Q: The target is Activator of Hsp90 ATPase homologue 1/2-like C-terminal domain-containing protein, from Phaeocystidibacter marisrubri.

Target sequence: MEFTIETKLPASPDDVFDAWLSSEKHSAMTGSPAHVSAEVGGRFHAWNQYISGTNLEIDRKTRILQAWRTTDFKQKTEDSLVEITFQKSGEGCLVTIHHSHLSSDGAKYKKGWEDYYFDPMERYFLSL

Starting nanobody: QVQLQESGGGLVQAGGSLRLSCAASGSVGGINVMGWYRQAPGKQRELVAHSTLGGITKYADSVKGRFTISRDNAKNTVYLQMNSLKPEDTAVYYCNAELRRFLEPPEDYWGQGTQVTVSS

Here is the predicted structure of the unmutated complex.
């Protein structure tokens, strides 16, 4: 299955992009430990190792493609794909997430992105 | 499981200062909020101050300008600097840690409490 969601954040695209690929800032935004490589082929973990994956493509400051899984994925299930884009929108950033190659039980992640990423990210950037 | 160890309470004269510390140990991953609550005899436990992993702070109105919360994420430790103490600040001070997990409700952990007594 697949879905696309978006949100507008009160920060520049560069700041949001950099925060996504920063262990310190990614952790601060979500309120849970993350360890993130900023390199193509690099590994990442988020939400105290519940989420993990690999950076597949990085288009500087505009787009990230990640192989993505959680501990709820079965051993034989291939990683899903998360494509994140960052576009200037007024004084802020339009963040778009396209999540694909999900199993049928992957619908829960749509609400997960909204409640556990978009909402806390907005609060984080507003506090800066 | 998270264990919280508080220190720094004691007896102090009005106008004085104290610094409380609380160190978290055990399964400390996922702690979003660390902070301090207090409970005076015959009263309900109330928030004093808290700090998120991202550095967002909140203070009770009664302590604003006098108390400062800070957090050392590398040590999983939160501090409360209490200045210009008043007799009404007398209470047991409890450390709190909120553990957040993806797609699950948050869970709270509490320290044993440390007594702060402010004499007039």

A: Every structure and outcome here is a computational prediction, not a laboratory measurement.

Q: Numbering sequentially along each chain, what does the nanobody mutation F102L do? Phe102, in CDR3, nestles among the target's Trp47, Tyr50, Ile51, Tyr109, Gly112, Tyr116 and Tyr117.

A: Computed binding goes down, and the complex cannot be modelled reliably. Leucine is hydrophobic too, but it is smaller and has no flat ring, so it probably fills this largely aromatic pocket less well. The starting nanobody remains the best design so far.

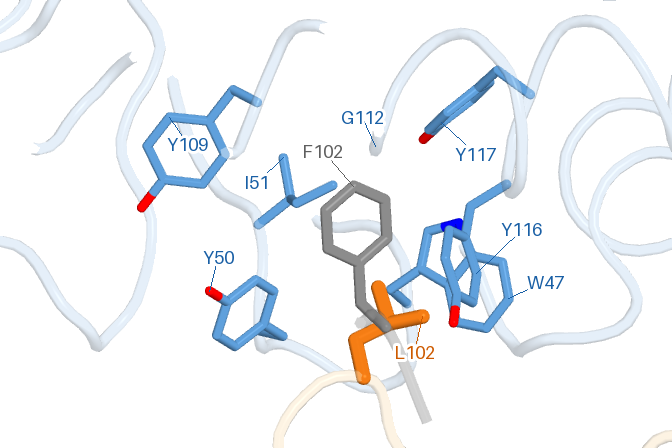
F102L overlaid on the earlier pose near Trp47, Tyr50 and Tyr116, with the old side chain gray, the new one orange and target residues blue. Only one of the repeated predictions is pictured each time, with dashes for its possible hydrogen bonds; the description keeps to bonds found in a majority of the models.

Q: Glu104, also in CDR3, makes a backbone hydrogen bond with the target's Tyr116. What happens with E104K?

A: Predicted affinity is about the same, so the mutation is not kept. Lys104 only grazes Tyr116, and the hydrogen bond is gone. Since the charge is reversed as well, neither that bond nor the negative charge seems essential.

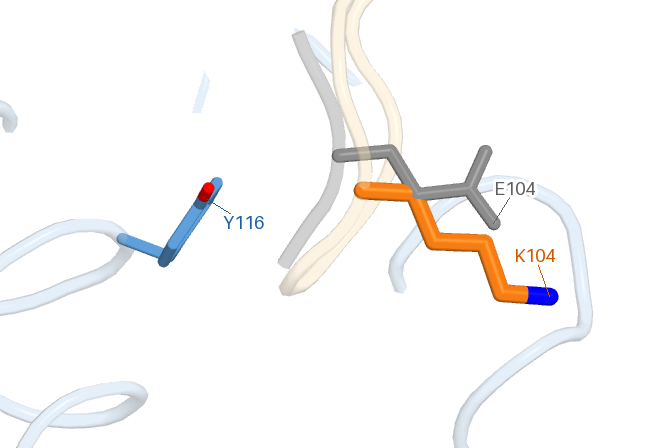
E104K beside the target's Tyr116.

Q: In CDR1, Gly29 just brushes the target's Pro33 and Asn48. How does G29H compare?

A: Computed binding holds steady, and Gly29 stays. Histidine touches the same residues just as lightly, while the nanobody's Leu53 loses contact with the target's Gly31. There appears to be room for a ring here, but little for it to grip.

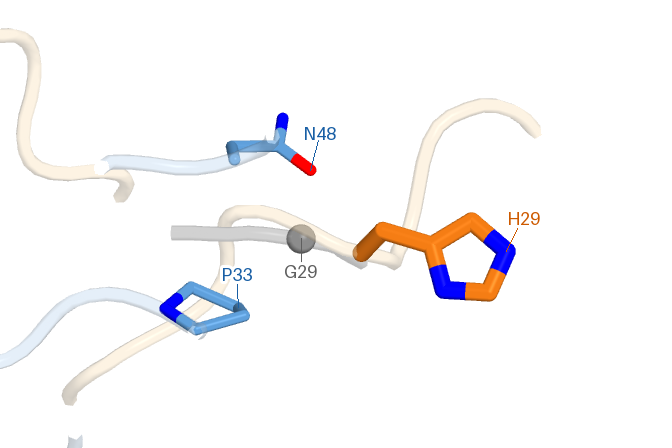
G29H with the target's Pro33 and Asn48.

Q: Leu103 of CDR3 rests against the target's Lys108, Tyr109 and Tyr116. What about L103R?

A: Predicted affinity decreases, leaving the starting design ahead. No dependable pose emerges. Arginine would bring a positive charge close to Lys108 and a very polar tip to a surface of tyrosine rings, and either could explain the loss.

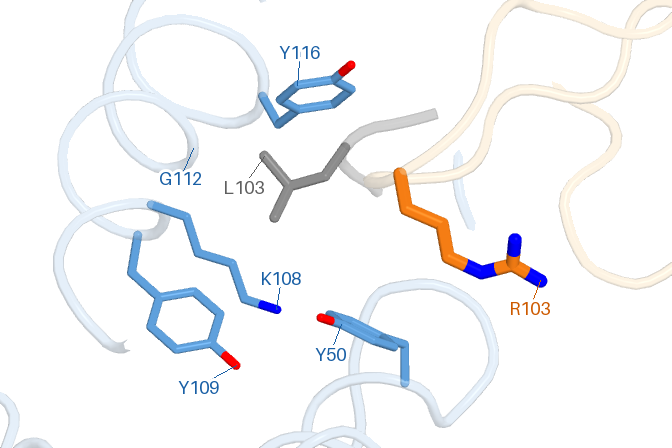
L103R overlaid on the earlier pose near the target's Lys108, Tyr109 and Tyr116.

Q: And L103G, which removes the side chain touching those same residues?

A: Against the starting design, computed binding goes down, and the nanobody's placement is uncertain. Glycine leaves nothing to lie against the tyrosines and may also loosen the loop. Together with the arginine result, this suggests that position 103 needs nonpolar bulk, so leucine stays.

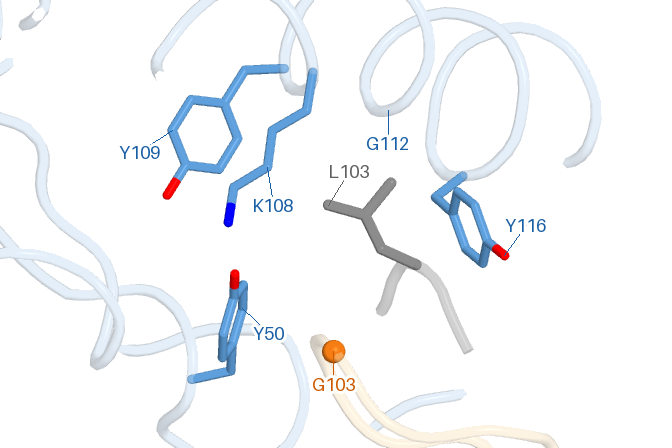
L103G overlaid on the earlier pose near the target's Tyr50, Lys108, Tyr109 and Tyr116.

Q: Asn32 in CDR1 sits against Gly31, in a loop of the target. What is the effect of N32M?

A: The mutation decreases predicted affinity and is dropped. The modelled complex is too uncertain to read contacts from. A target glycine leaves backbone exposed, which may suit asparagine's short, hydrogen-bonding amide better than a longer, nonpolar methionine.

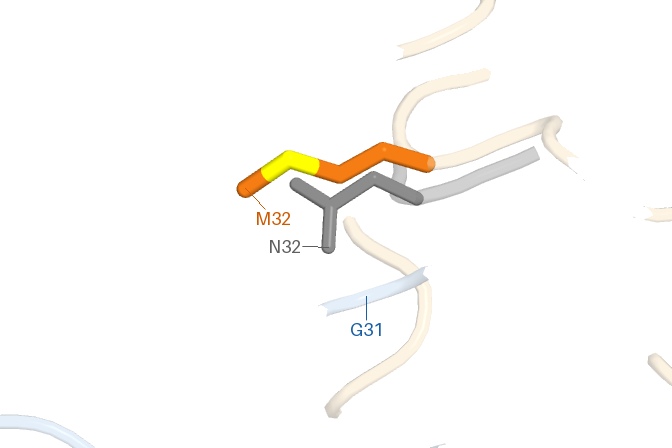
N32M beside the target's Gly31.

Q: Arg101 in CDR3 has only glancing contact with the target's Trp47 and Tyr116. How does R101I fare?

A: Computed binding goes up, making this the best design so far. Ile101 touches those residues just as faintly, so its own contacts do not explain the gain. Possibly a branched, uncharged side chain steadies the loop next to Phe102.

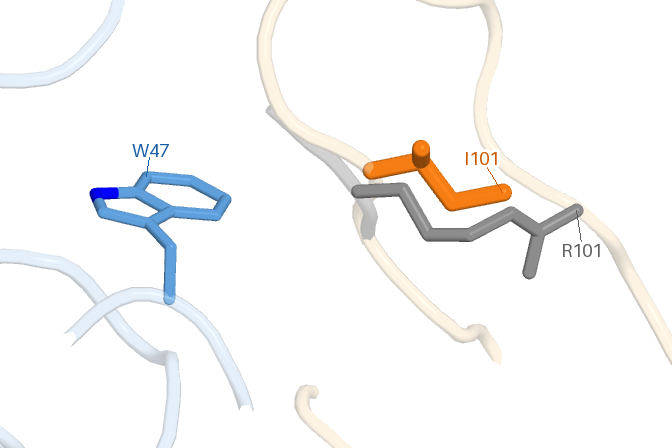
R101I near the target's Trp47.

Q: With R101I in place, Leu53 of CDR2 lies against the target's Gly31, Ser32 and Pro33. What does L53V change?

A: Predicted affinity is essentially unchanged, and leucine is retained. The shorter valine gives up those contacts and merely skims the target's Ser27. Elsewhere, the nanobody's Arg100 reaches Gly31 and its Glu104 makes a backbone hydrogen bond with Tyr116, while Leu103 leaves the target's Gly112. These gains and losses may cancel out.

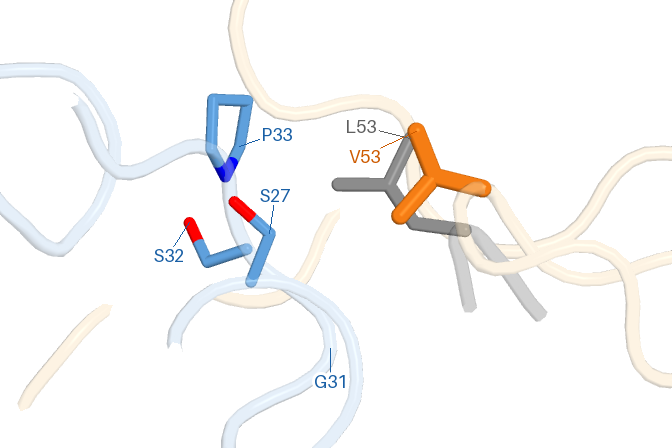
L53V with the target's Ser27, Gly31, Ser32 and Pro33.

Q: The nanobody's Phe102 still occupies the pocket lined by Trp47, Tyr50, Tyr116 and their neighbours. What comes of F102S?

A: Computed binding goes down sharply relative to the R101I design, which keeps its place. The prediction offers no trustworthy pose. Small, polar serine would leave the pocket mostly empty, and the larger loss than with leucine suggests that hydrophobic filling matters here.

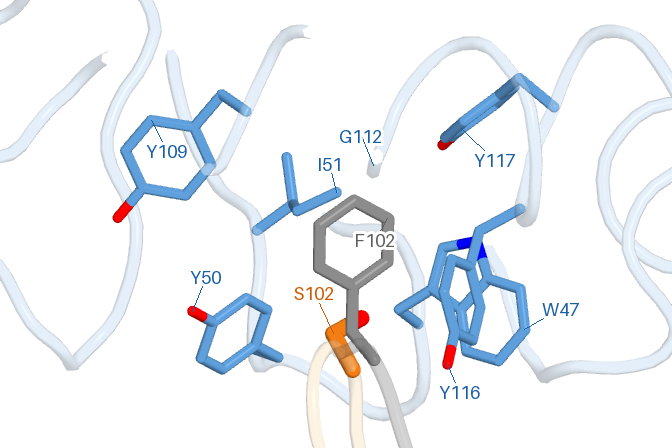
F102S overlaid on the earlier pose among the target's Trp47, Tyr50, Ile51 and Tyr116.

Q: In the best design so far, Leu103 contacts the target's Lys108, Tyr109, Gly112 and Tyr116. What does L103F do?

A: Predicted affinity increases, and R101I/L103F is carried forward. Phe103 keeps the contacts with Lys108, Tyr109 and Gly112, reaches the target's Tyr50, and makes a backbone hydrogen bond with Tyr116. In exchange, the nanobody's Asn32 loses a hydrogen bond to the backbone of Gly31, and Phe102 moves off Tyr109. A broad ring probably covers the tyrosines and the hydrocarbon stem of Lys108 better than leucine, without arginine's charge.

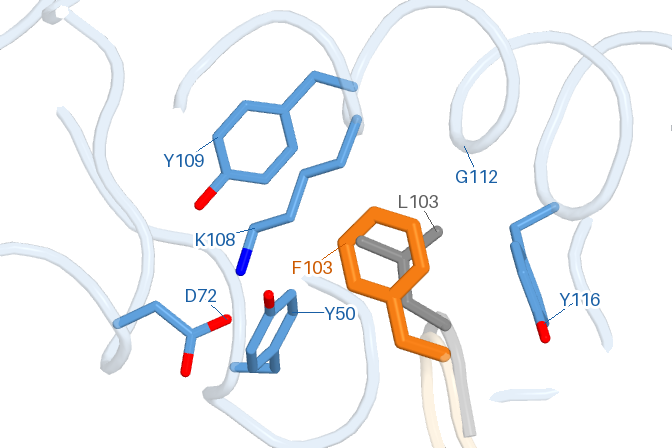
L103F with the target's Tyr50, Lys108, Tyr109, Gly112 and Tyr116.

Q: Gly30 in CDR1 lightly touches the target's Gly31, Pro33 and Asn48. How does G30R turn out?

A: There is a large decrease in predicted affinity, so Gly30 stays. No convincing complex is modelled. Arginine may be too bulky so close to the target's loops, or CDR1 may need a backbone shape that glycine adopts easily. A residue with little contact is not necessarily free to change.

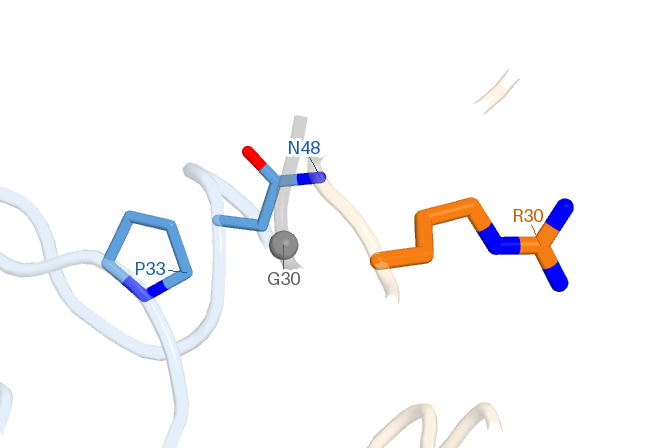
G30R near the target's Pro33 and Asn48.

Q: The nanobody's Leu53 now leans on the target's Ser27 and Ser32. What about L53E?

A: Computed binding goes far down, with no reliable pose, and R101I/L103F remains the best design so far. Valine is tolerated here, so the likely problem is charge more than the loss of leucine's exact shape. Glutamate would have to shed water against an uncharged stretch of the target.

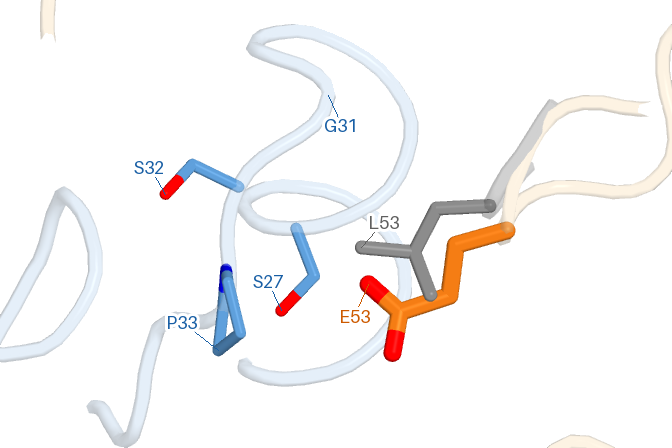
L53E overlaid on the earlier pose near the target's Ser27, Gly31, Ser32 and Pro33.

Q: At this point the nanobody's Phe102 touches Trp47, Tyr50, Ile51, Gly112, Tyr116 and Tyr117 on the target. What happens with F102W?

A: Computed binding goes up, and the mutation joins R101I/L103F. Trp102 keeps all those contacts and regains Tyr109. The nanobody's Asn32 recovers its hydrogen bond to the Gly31 backbone, Arg100 settles against Tyr116, and Ile101 makes a backbone hydrogen bond with that tyrosine, although Phe103 loses Tyr50. The larger ring system probably fills the pocket more completely, which fits the order tryptophan, phenylalanine, leucine, serine.

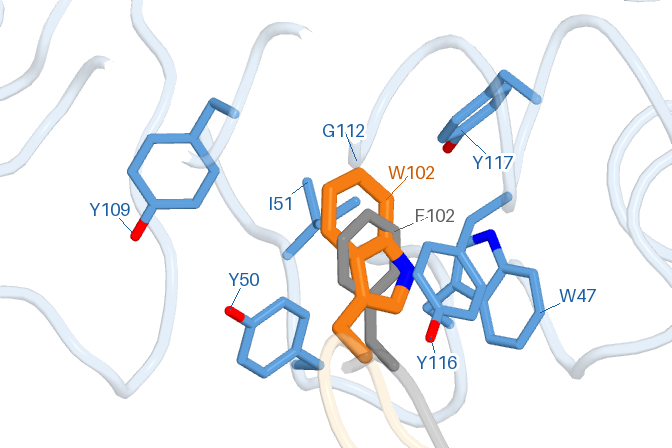
F102W among the target's Trp47, Tyr50, Ile51, Tyr109, Tyr116 and Tyr117.

Q: Gly54 in CDR2 makes faint contact with Ala28, on a helix of the target. What is the result of G54M?

A: Predicted affinity decreases steeply, so R101I/F102W/L103F stays in front. The pose is too uncertain to show the cause. Methionine may collide with the helix where glycine allows a close approach, or it may distort the CDR2 turn.

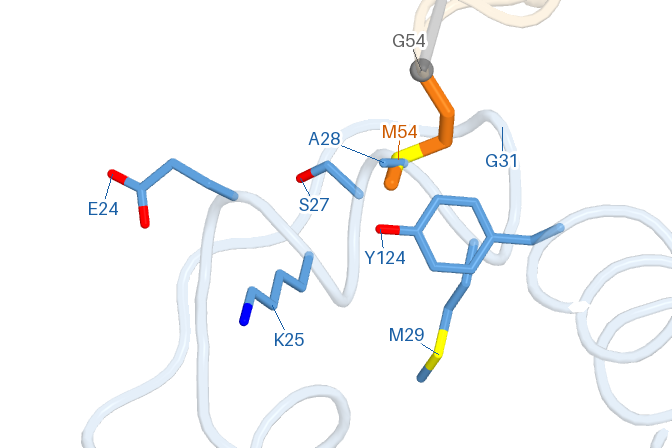
G54M overlaid on the earlier pose near the target's Ser27, Ala28, Met29 and Tyr124.

Q: The nanobody's Ile101 now has that backbone hydrogen bond with the target's Tyr116. How does I101P compare?

A: It brings a large decrease in predicted affinity, and isoleucine is kept. Pro101 hardly reaches Tyr116, the hydrogen bond disappears, and the nanobody's Arg100 loses contact with the target's Trp47. Proline has no backbone NH and restricts the chain's angles, so it probably bends CDR3 unfavorably right beside Trp102.

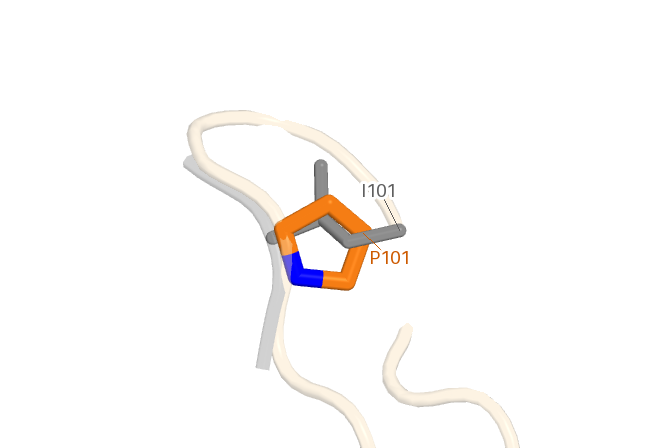
I101P, with no target residue close enough to be drawn.

Q: Ile56 in CDR2 lies against the target's Arg123, Tyr124 and Ser127, all helical residues. What does I56V do?

A: Predicted affinity increases, giving a new best design so far. Val56 keeps only the contact with Tyr124, so added contact cannot account for the gain. Being one carbon smaller, valine may let CDR2 sit more comfortably against the helix, though that is a guess.

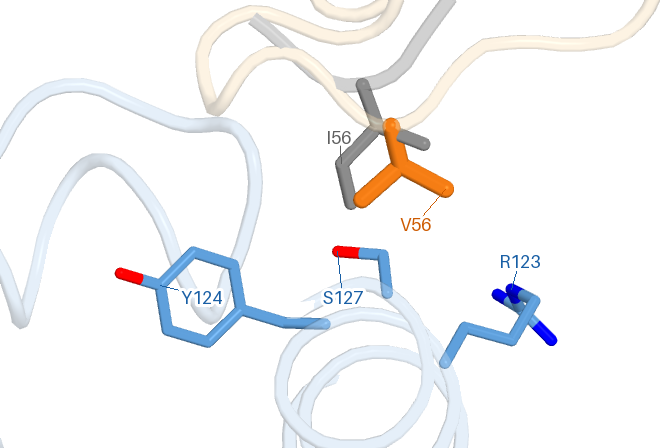
I56V with the target's Arg123, Tyr124 and Ser127.

Q: Which design is best overall?

A: It is I56V/R101I/F102W/L103F, whose predicted affinity is far above that of the starting nanobody and whose interface is modelled with confidence.

Final nanobody: QVQLQESGGGLVQAGGSLRLSCAASGSVGGINVMGWYRQAPGKQRELVAHSTLGGVTKYADSVKGRFTISRDNAKNTVYLQMNSLKPEDTAVYYCNAELRIWFEPPEDYWGQGTQVTVSS

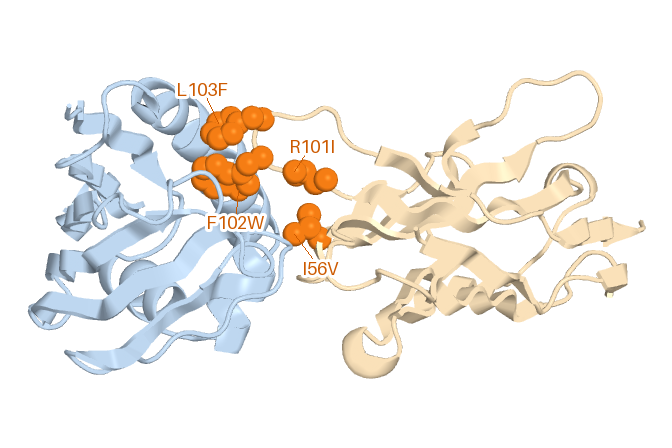
The whole final complex, with the target pale blue, the nanobody pale orange and the side chains changed by I56V/R101I/F102W/L103F as orange spheres.

Q: What does this target want from a binder?

A: Above all, the predictions favor adjacent aromatic side chains in CDR3. Tryptophan at 102 fills the target's pocket of Trp47, Tyr50, Ile51, Tyr109, Gly112, Tyr116 and Tyr117, and phenylalanine at 103 covers Lys108, Tyr109 and Gly112. The target's Tyr116 also forms hydrogen bonds with the nanobody's backbone at 101 and 103, and isoleucine is preferred at 101. The nanobody's Arg100 rests on Trp47 and Tyr116, though no replacement tests its importance.

Around this core, the predictions favor asparagine at 32 to hydrogen-bond with the backbone of the target's Gly31, leucine or valine at 53 beside the target's Ser27 to Pro33 stretch, valine at 56 against Tyr124, and glycine at 30 and 54. Nanobody positions 29 and 104 each tolerate the substitution tried, without benefit.

The changes they disfavor in the nanobody are smaller, nonaromatic residues at 102, arginine or glycine at 103, proline at 101, a negative charge at 53, methionine at 32, and long side chains at 30 or 54.